A binding site built from helices poses a mixed chemical problem: small hydrophobic patches of alanine, leucine and valine lie among charged side chains, and a binder has to cover the former while leaving the latter either paired or solvated. The target here is a putative membrane protein from Micromonosporaceae, possibly a single domain of it, and the binder is a nanobody. All structures and binding effects described are computed predictions, not experimental observations.

Target sequence: MTFASSVELLVRQISHWTPARWRGHADAVRALVQVLADAGADAEGLPRRGVPTLPDTALADQVRVLAADLMAAHPPPDVLERVEADVTALRHALRDS

Starting nanobody: QVQLQESGGGLVQPGGSLRLSCAASGSISGVRAMGWYRQAPGKQREPVAISFATGLLLYAEPVKGRFTISRDNAQNKVYLQMNSLKPEDTAVYYCWLDEKGSDDGSWGQGTQVTVSS

This is the structural model for those sequences.
């Protein structure tokens, strides 16, 4: 599965969550947002910076934008593979049971 | 095909500690996420702690501050140190490995943890 496809599945999974669904899960998605931002900064040779905290409802858009920025930065293939693995693992962990 | 073997489960009194270990063997492609899920009787399997491929650590809210995941990438092992155990932690604990090309990943057979007086 490509990085873009994995990200799209995550974004679709979380885009319509209610506030109740975000409770207990928002921190995990915020952590991924920071991973995406860090990988993008590294790929561009820029210092890592904390991503501003926005409401939970903005998290899906933050994932989409930062993933697109990462791809445009042309990161090393092994970096992209590891970030894709994080996206996949997070999708797995967020499945309601 | 990847095989996962858990160890370290058992019976412990409330407030006690256990350390779970999991070794992965077989064809492992790159650094992938590894971690622990648990399933209590009558409940669905839920994540407990995950060591992500980038080094990110994720803990379920009920275990934060009590459980610590650690990882030895050279040996493809993951550990779960469980402190201040409560009866609510009673479950079968499963090692999980994200496998490239698999939506469900690989699972160990599970190790029973029972917290009871």
């Amino acid at each position: 599965m490509t990085f873009a496809s994995s990200v799209e599945l995550l974004v679709r999974q979380i885009s319509h969550w209610t506030p109740a669904r975000w409770r207990g899960h928002a921190d995990a998605v915020r952590a991924l947002v920071q991973v995406l931002a860090d990988a993008g900064a590294d790929a561009e040779g820029l210092p890592r910076r904390g991503v501003p905290t926005l409401p939970d409802t903005a998290l899906a858009d933050q994932v989409r934008v930062l993933a697109a920025d990462l791809m445009a930065a042309h990161p090393p293939p092994d970096v992209l593979e590891r970030v894709e693995a994080d996206v996949t693992a997070l999708r797995h962990a967020l499945r309601d049971s | 095909q990847v095989q996962l073997q858990e160890s370290g489960g058992g019976l412990v009194q409330p407030g006690g500690s256990l350390r779970l270990s999991c070794a992965a063997s077989g064809s492992i492609s790159g650094v992938r996420a590894m971690g622990w899920y648990r399933q209590a009787p009558g409940k669905q399997r839920e994540p407990v702690a995950i060591s992500f491929a980038t080094g990110l650590l994720l803990y379920a809210e009920p275990v934060k501050g009590r459980f610590t995941i650690s990882r030895d990438n050279a040996q493809n092992k993951v550990y779960l140190q469980m402190n201040s155990l409560k009866p609510e932690d009673t479950a079968v604990y499963y090692c999980w490995l994200d496998e490239k090309g698999s939506d469900d990943g690989s699972w160990g057979q599970g190790t029973q943890v029972t917290v009871s007086s």

Numbering runs sequentially along each chain, without an antibody scheme. In the starting model, the nanobody's CDR2 lies across two helical stretches of the target, around A28 to V35 and R82 to L90. CDR1 sits near target E84 and A85, while CDR3 and the framework gather around target H92. Every replacement is made in the nanobody, and each design is compared with its parent, the best design so far.

## Design 1

I50->F/F52->I/L58->E is predicted to weaken binding greatly. In the parent's CDR2, F52 rests on target D86, A89 and L90, L58 covers target A28, and I50 grazes target A93. The variant has no reliable pose, so its contacts are unknown. Losing the ring at 52 or placing an acid near target D27 could each be costly.

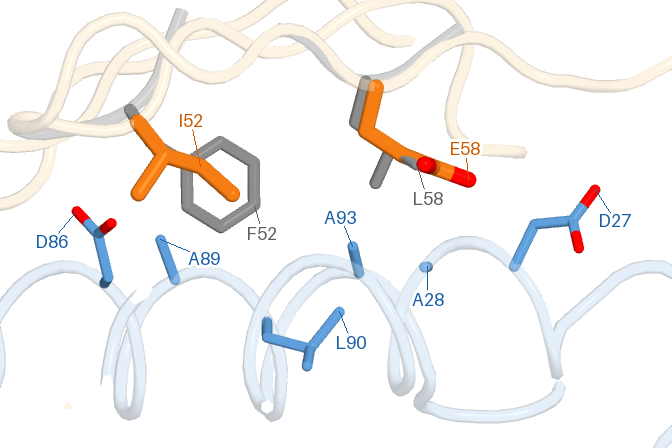
L58->E and F52->I laid onto the parent's pose near target D27, A28, D86, A89 and L90, with old side chains gray, new ones orange and target residues blue. Throughout, dashed lines are the polar contacts of just the one model drawn; the text goes by what most predictions agree on, which may be fewer bonds.

## Design 2

Predicted binding falls sharply with R32->Y/A53->H/T54->I. The parent's R32 forms a salt bridge with target E84, and A53 and T54 both hydrogen-bond to target D86 through their backbones, with the T54 hydroxyl joining in. The variant cannot be placed with confidence. It lacks both that charge and that hydroxyl, and either loss may contribute.

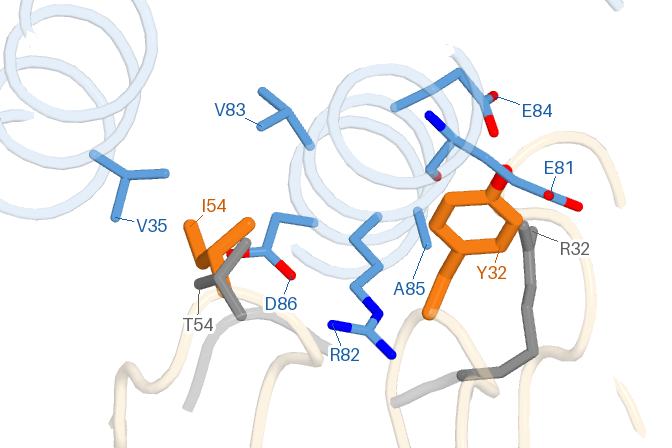
T54->I and R32->Y laid onto the parent's pose, with target V35, R82, E84, A85 and D86.

## Design 3

I50->V/W96->G/D98->Q is expected to weaken binding severely. In the parent, W96 of CDR3 lies against target A89 and H92, whereas I50 and D98 only brush the surface. No dependable pose emerges. Removing the large indole is the likeliest cause, since glycine leaves a gap and can loosen the loop, but its effect is not isolated.

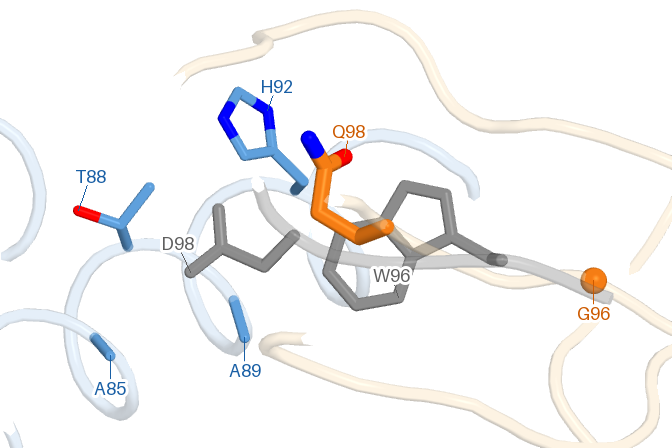
D98->Q and W96->G beside target A85, T88, A89 and H92.

## Design 4

T54->N alone is predicted to weaken binding greatly. The parent's threonine nestles among target V35, R82, V83 and D86 and hydrogen-bonds to D86; with asparagine, the model finds no convincing pose. Threonine's pairing of a hydroxyl with a methyl group appears to suit this partly polar, partly hydrophobic niche. Asparagine can donate hydrogen bonds too, but it is longer and has no methyl.

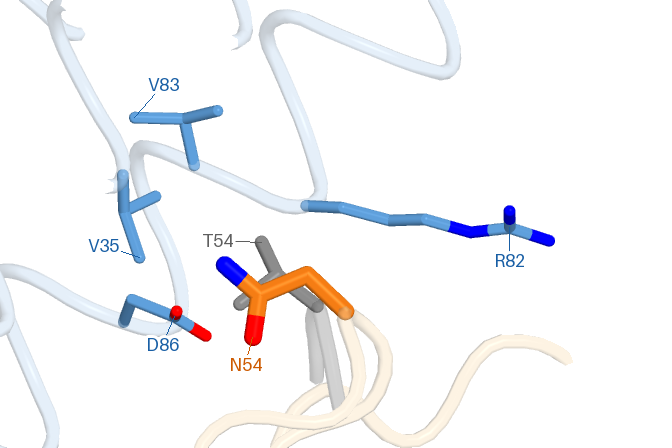
T54->N laid onto the parent's pose among target V35, R82, V83 and D86.

## Design 5

With L58->W/D98->S/D103->T, modelled binding weakens. W58 covers target A28 just as leucine does, gaining no partner for its bulk, and S98 only skims target A85. In CDR3, T103 trades the backbone hydrogen bond to target R95 for contact with target M1, while nanobody R32 slips off target A85. The lost hydrogen bond is one plausible cost.

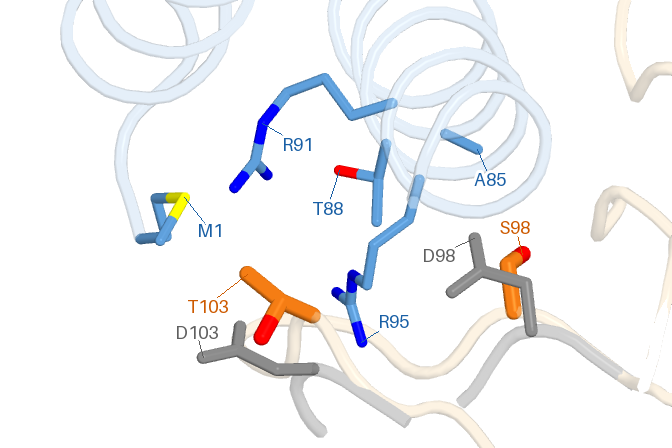
D103->T and D98->S with target M1, A85, T88, R91 and R95.

## Design 6

S29->M/V31->Y/L56->E leaves predicted binding about the same. In CDR1, position 29 stays clear of the target, but Y31 lies against target D78, E81 and R82, where valine hardly reaches R82. In CDR2, E56 keeps target A31 and loses V35. Nanobody F52 shifts from target L90 to L32 and V35, and D103 swaps its bond to target R95 for a salt bridge with R91. Gains and losses may cancel, and the parent is kept.

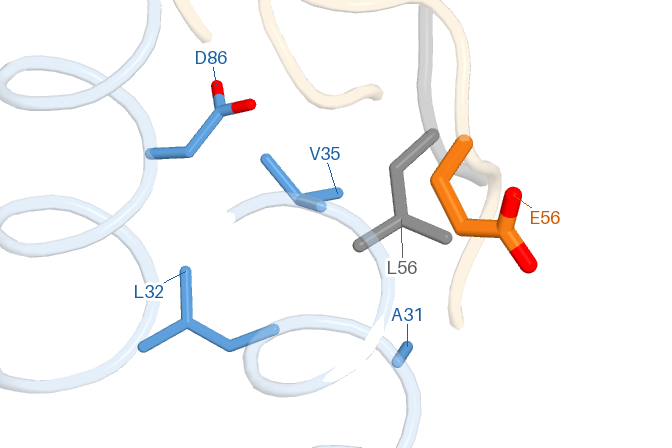
L56->E near target A31, L32, V35 and D86.

## Design 7

L56->F/L58->K/D104->S makes little difference to computed binding. F56 adds target A28, L32 and D86 to leucine's contacts, and K58 hydrogen-bonds to target H25 while lying along A28 and L90. In CDR3, however, S104 gives up the salt bridge to target R95 and the backbone bond to H92. The broader CDR2 footprint brings no net benefit, and nothing is carried forward.

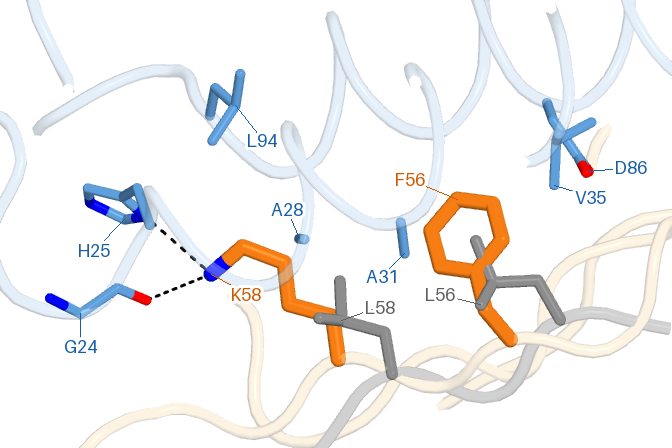
L56->F and L58->K with target H25, A28, A31, V35 and D86.

## Design 8

A33->W/A53->N/T54->I is predicted to weaken binding drastically. The parent's A33, in CDR1, just reaches target A89, and A53 and T54 hold target D86. No trustworthy pose is available for the variant. Larger side chains in place of the alanines may crowd the helix, and isoleucine keeps threonine's branching without its hydroxyl.

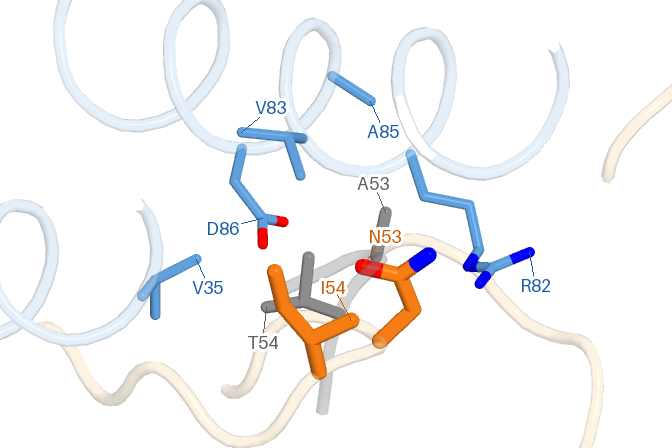
T54->I and A53->N beside target V35, R82, V83, A85 and D86.

## Design 9

Much weaker binding is predicted for A53->S/T54->G/L56->V. G54 retains the backbone bond to target D86 but loses the side-chain bond and all of threonine's packing. S53 no longer bonds to D86, V56 falls short of target V35, and nanobody D104 loses its salt bridge to target R95. This part of CDR2 seems too small now to fill the site.

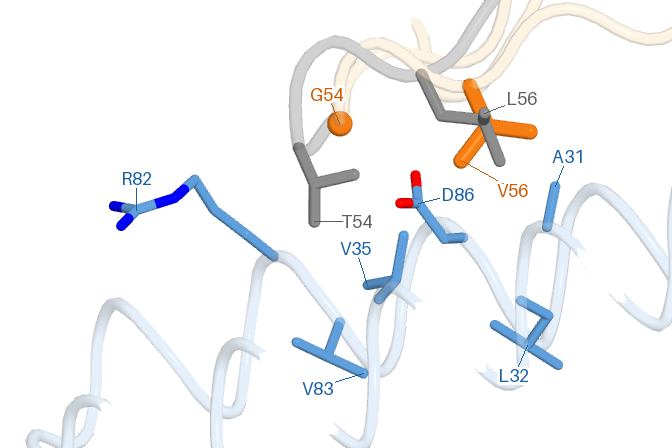
T54->G and L56->V with target A31, L32, V35, R82, V83 and D86.

## Design 10

L56->M is predicted to strengthen binding. Methionine keeps leucine's contacts with target A31 and V35 and also reaches L32. Its flexible, unbranched chain probably settles more closely into this hydrophobic patch. Phenylalanine also reaches L32 in design 7, though the accompanying replacements obscure its own effect. This design becomes the parent.

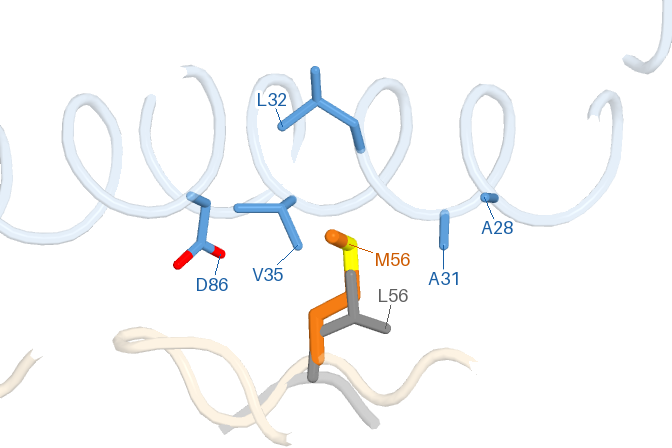
L56->M beside target A28, A31, L32, V35 and D86.

## Design 11

On the new parent, V31->I/L58->W/D103->T is expected to weaken binding. I31 gains only a faint touch on target R82, and W58 again covers just target A28. T103 loses the backbone hydrogen bond to target R95 and merely brushes it and H92. Added hydrophobic bulk apparently fails to make up for that polar contact.

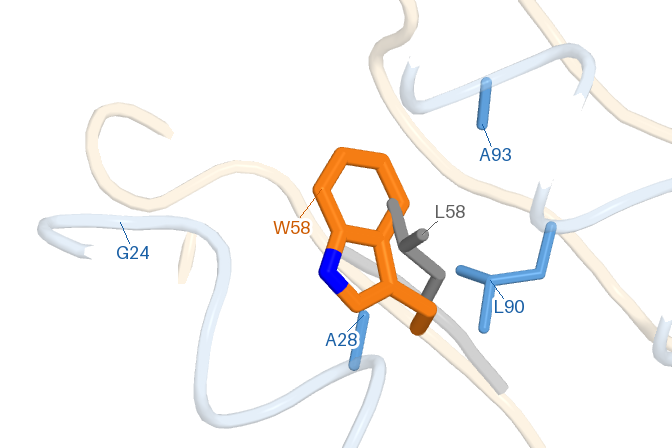
L58->W with target G24, A28, L90 and A93.

## Design 12

V31->I/D98->S/D103->T weakens binding in the model. I31 grazes target R82, S98 loses aspartate's light contacts with target A85, T88 and A89, and T103 again lacks the bond to target R95. D103->T is common to designs 5, 11 and 12, which makes it a suspect, although it is never tested alone.

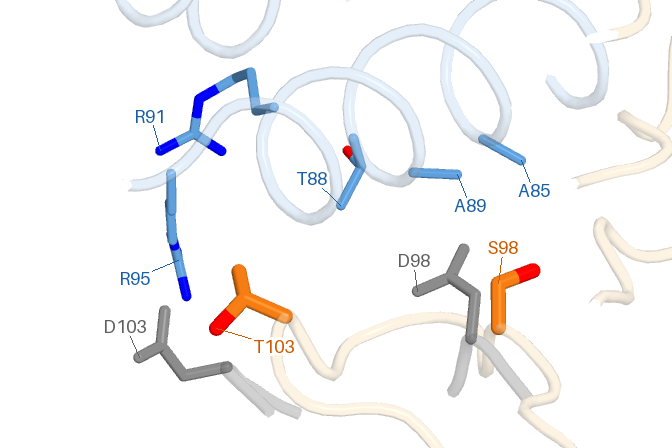
D103->T and D98->S near target A85, T88, A89, R91 and R95.

## Design 13

F52->L/L58->Q/D104->N is predicted to weaken binding by a large margin. L52 keeps target D86 but loses A89 and L90. Q58 gains a hydrogen bond to the backbone of target A28, while N104 lets go of target H92 and R95. Nanobody Y37 also moves from target H92 to D96, and M56 loses target L32. Since design 7 tolerates losing the D104 bonds, the missing ring at 52 is the more likely cause.

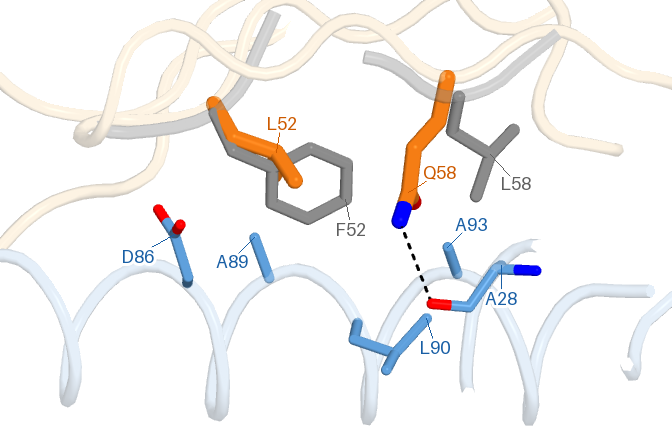
F52->L and L58->Q with target A28, D86, A89, L90 and A93.

## Design 14

Predicted binding is essentially unchanged by D104->E. Glutamate keeps the charge but makes neither the salt bridge to target R95 nor the backbone bond to H92, which it only skims. Those bonds seem to be worth little, perhaps because water competes for them. The parent retains D104.

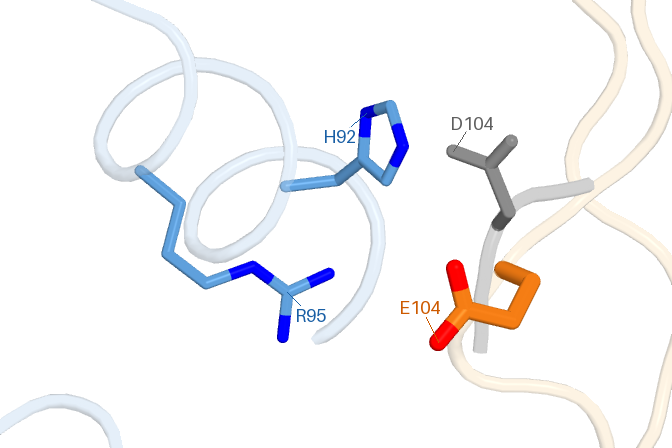
D104->E beside target H92 and R95.

## Design 15

G30->R/K100->A/G105->A is predicted to strengthen binding. In CDR1, where glycine makes no lasting contact, R30 lies against target E81 and forms a salt bridge with it. A100 in CDR3 gives up lysine's bridge to the same residue, and A105 newly grazes target D96. Elsewhere, nanobody R32 gains target T88, framework Y37 moves from target H92 to D96 and the A93 backbone, and P47 leaves target A93.

Arginine may hold E81 better by adding packing to charge pairing, and replacing glycines may stiffen the loops, but the credit cannot be divided. All three replacements join M56 in the new parent.

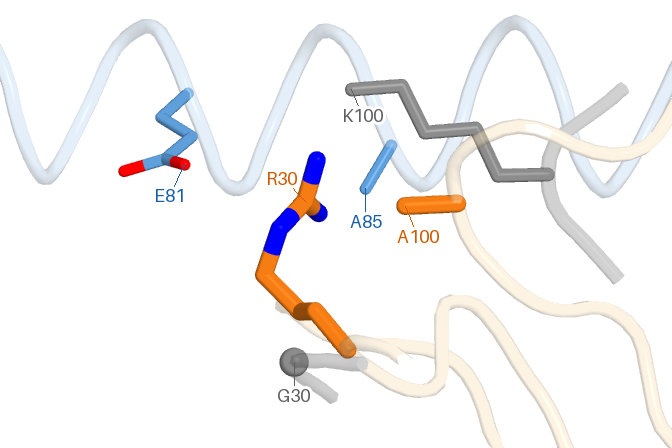
G30->R and K100->A near target E81 and A85, with the old nanobody laid onto the new pose.

## Design 16

F52->L/T54->S/W96->Y greatly weakens predicted binding. L52 retains only target A89. S54 still hydrogen-bonds to target D86 but loses threonine's packing and backbone bond, and neighbouring A53 releases target R82 and D86. Y96 scarcely reaches target H92, whereas tryptophan rests on H92 and A93 and bonds to D96. Each replacement is chemically conservative, yet each removes bulk that the interface seems to use.

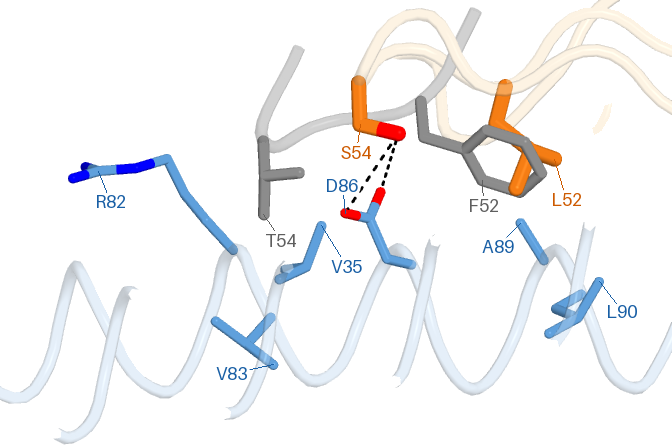
T54->S and F52->L among target V35, R82, V83, D86, A89 and L90.

## Design 17

S102->N has no appreciable effect on predicted binding. Either side chain at this CDR3 position makes only glancing contact with target H92, so there is probably little to gain or lose. The parent is kept.

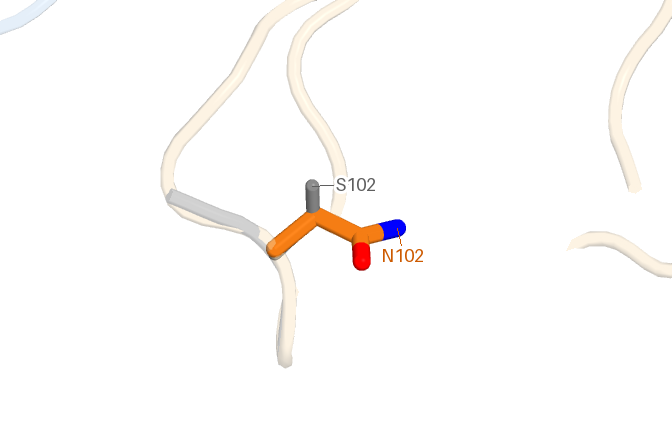
S102->N, with no target residue near enough to be drawn.

## The resulting nanobody

The best overall is design 15, which carries G30->R/L56->M/K100->A/G105->A relative to the start. It is predicted to bind far more strongly than the starting nanobody, and its interface is modelled with confidence.

Final sequence: QVQLQESGGGLVQPGGSLRLSCAASGSISRVRAMGWYRQAPGKQREPVAISFATGMLLYAEPVKGRFTISRDNAQNKVYLQMNSLKPEDTAVYYCWLDEAGSDDASWGQGTQVTVSS

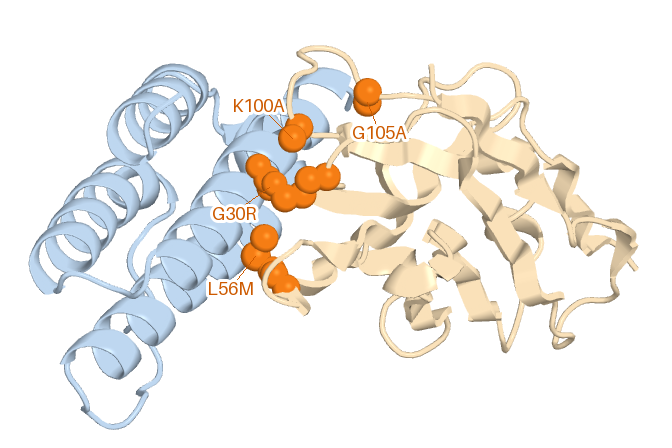
The whole final complex, with the target pale blue, the nanobody pale orange and side chains that differ from the start as orange spheres.

## What this target wants

The predictions favor a closely fitted CDR2 around target D86. The clearest preference is for threonine at nanobody position 54, which supplies both a hydrogen bond and compact packing; every design that replaces it is predicted to bind far more weakly. Evidence from combined replacements also supports a small A53, an aromatic F52 over target A89 and L90, and a large W96 against target H92 and A93.

Around that core, the models favor flexible, hydrophobic methionine at 56 for target A31, L32 and V35, and arginine at 30 facing target E81, together with alanines at 100 and 105. Keeping D103 looks prudent, while positions 102 and 104 accept conservative replacements.

The changes to avoid, by these predictions, are shrinking the core aromatics, disturbing the A53 and T54 pair, and adding bulk that finds no new partner, as with tryptophan at 58.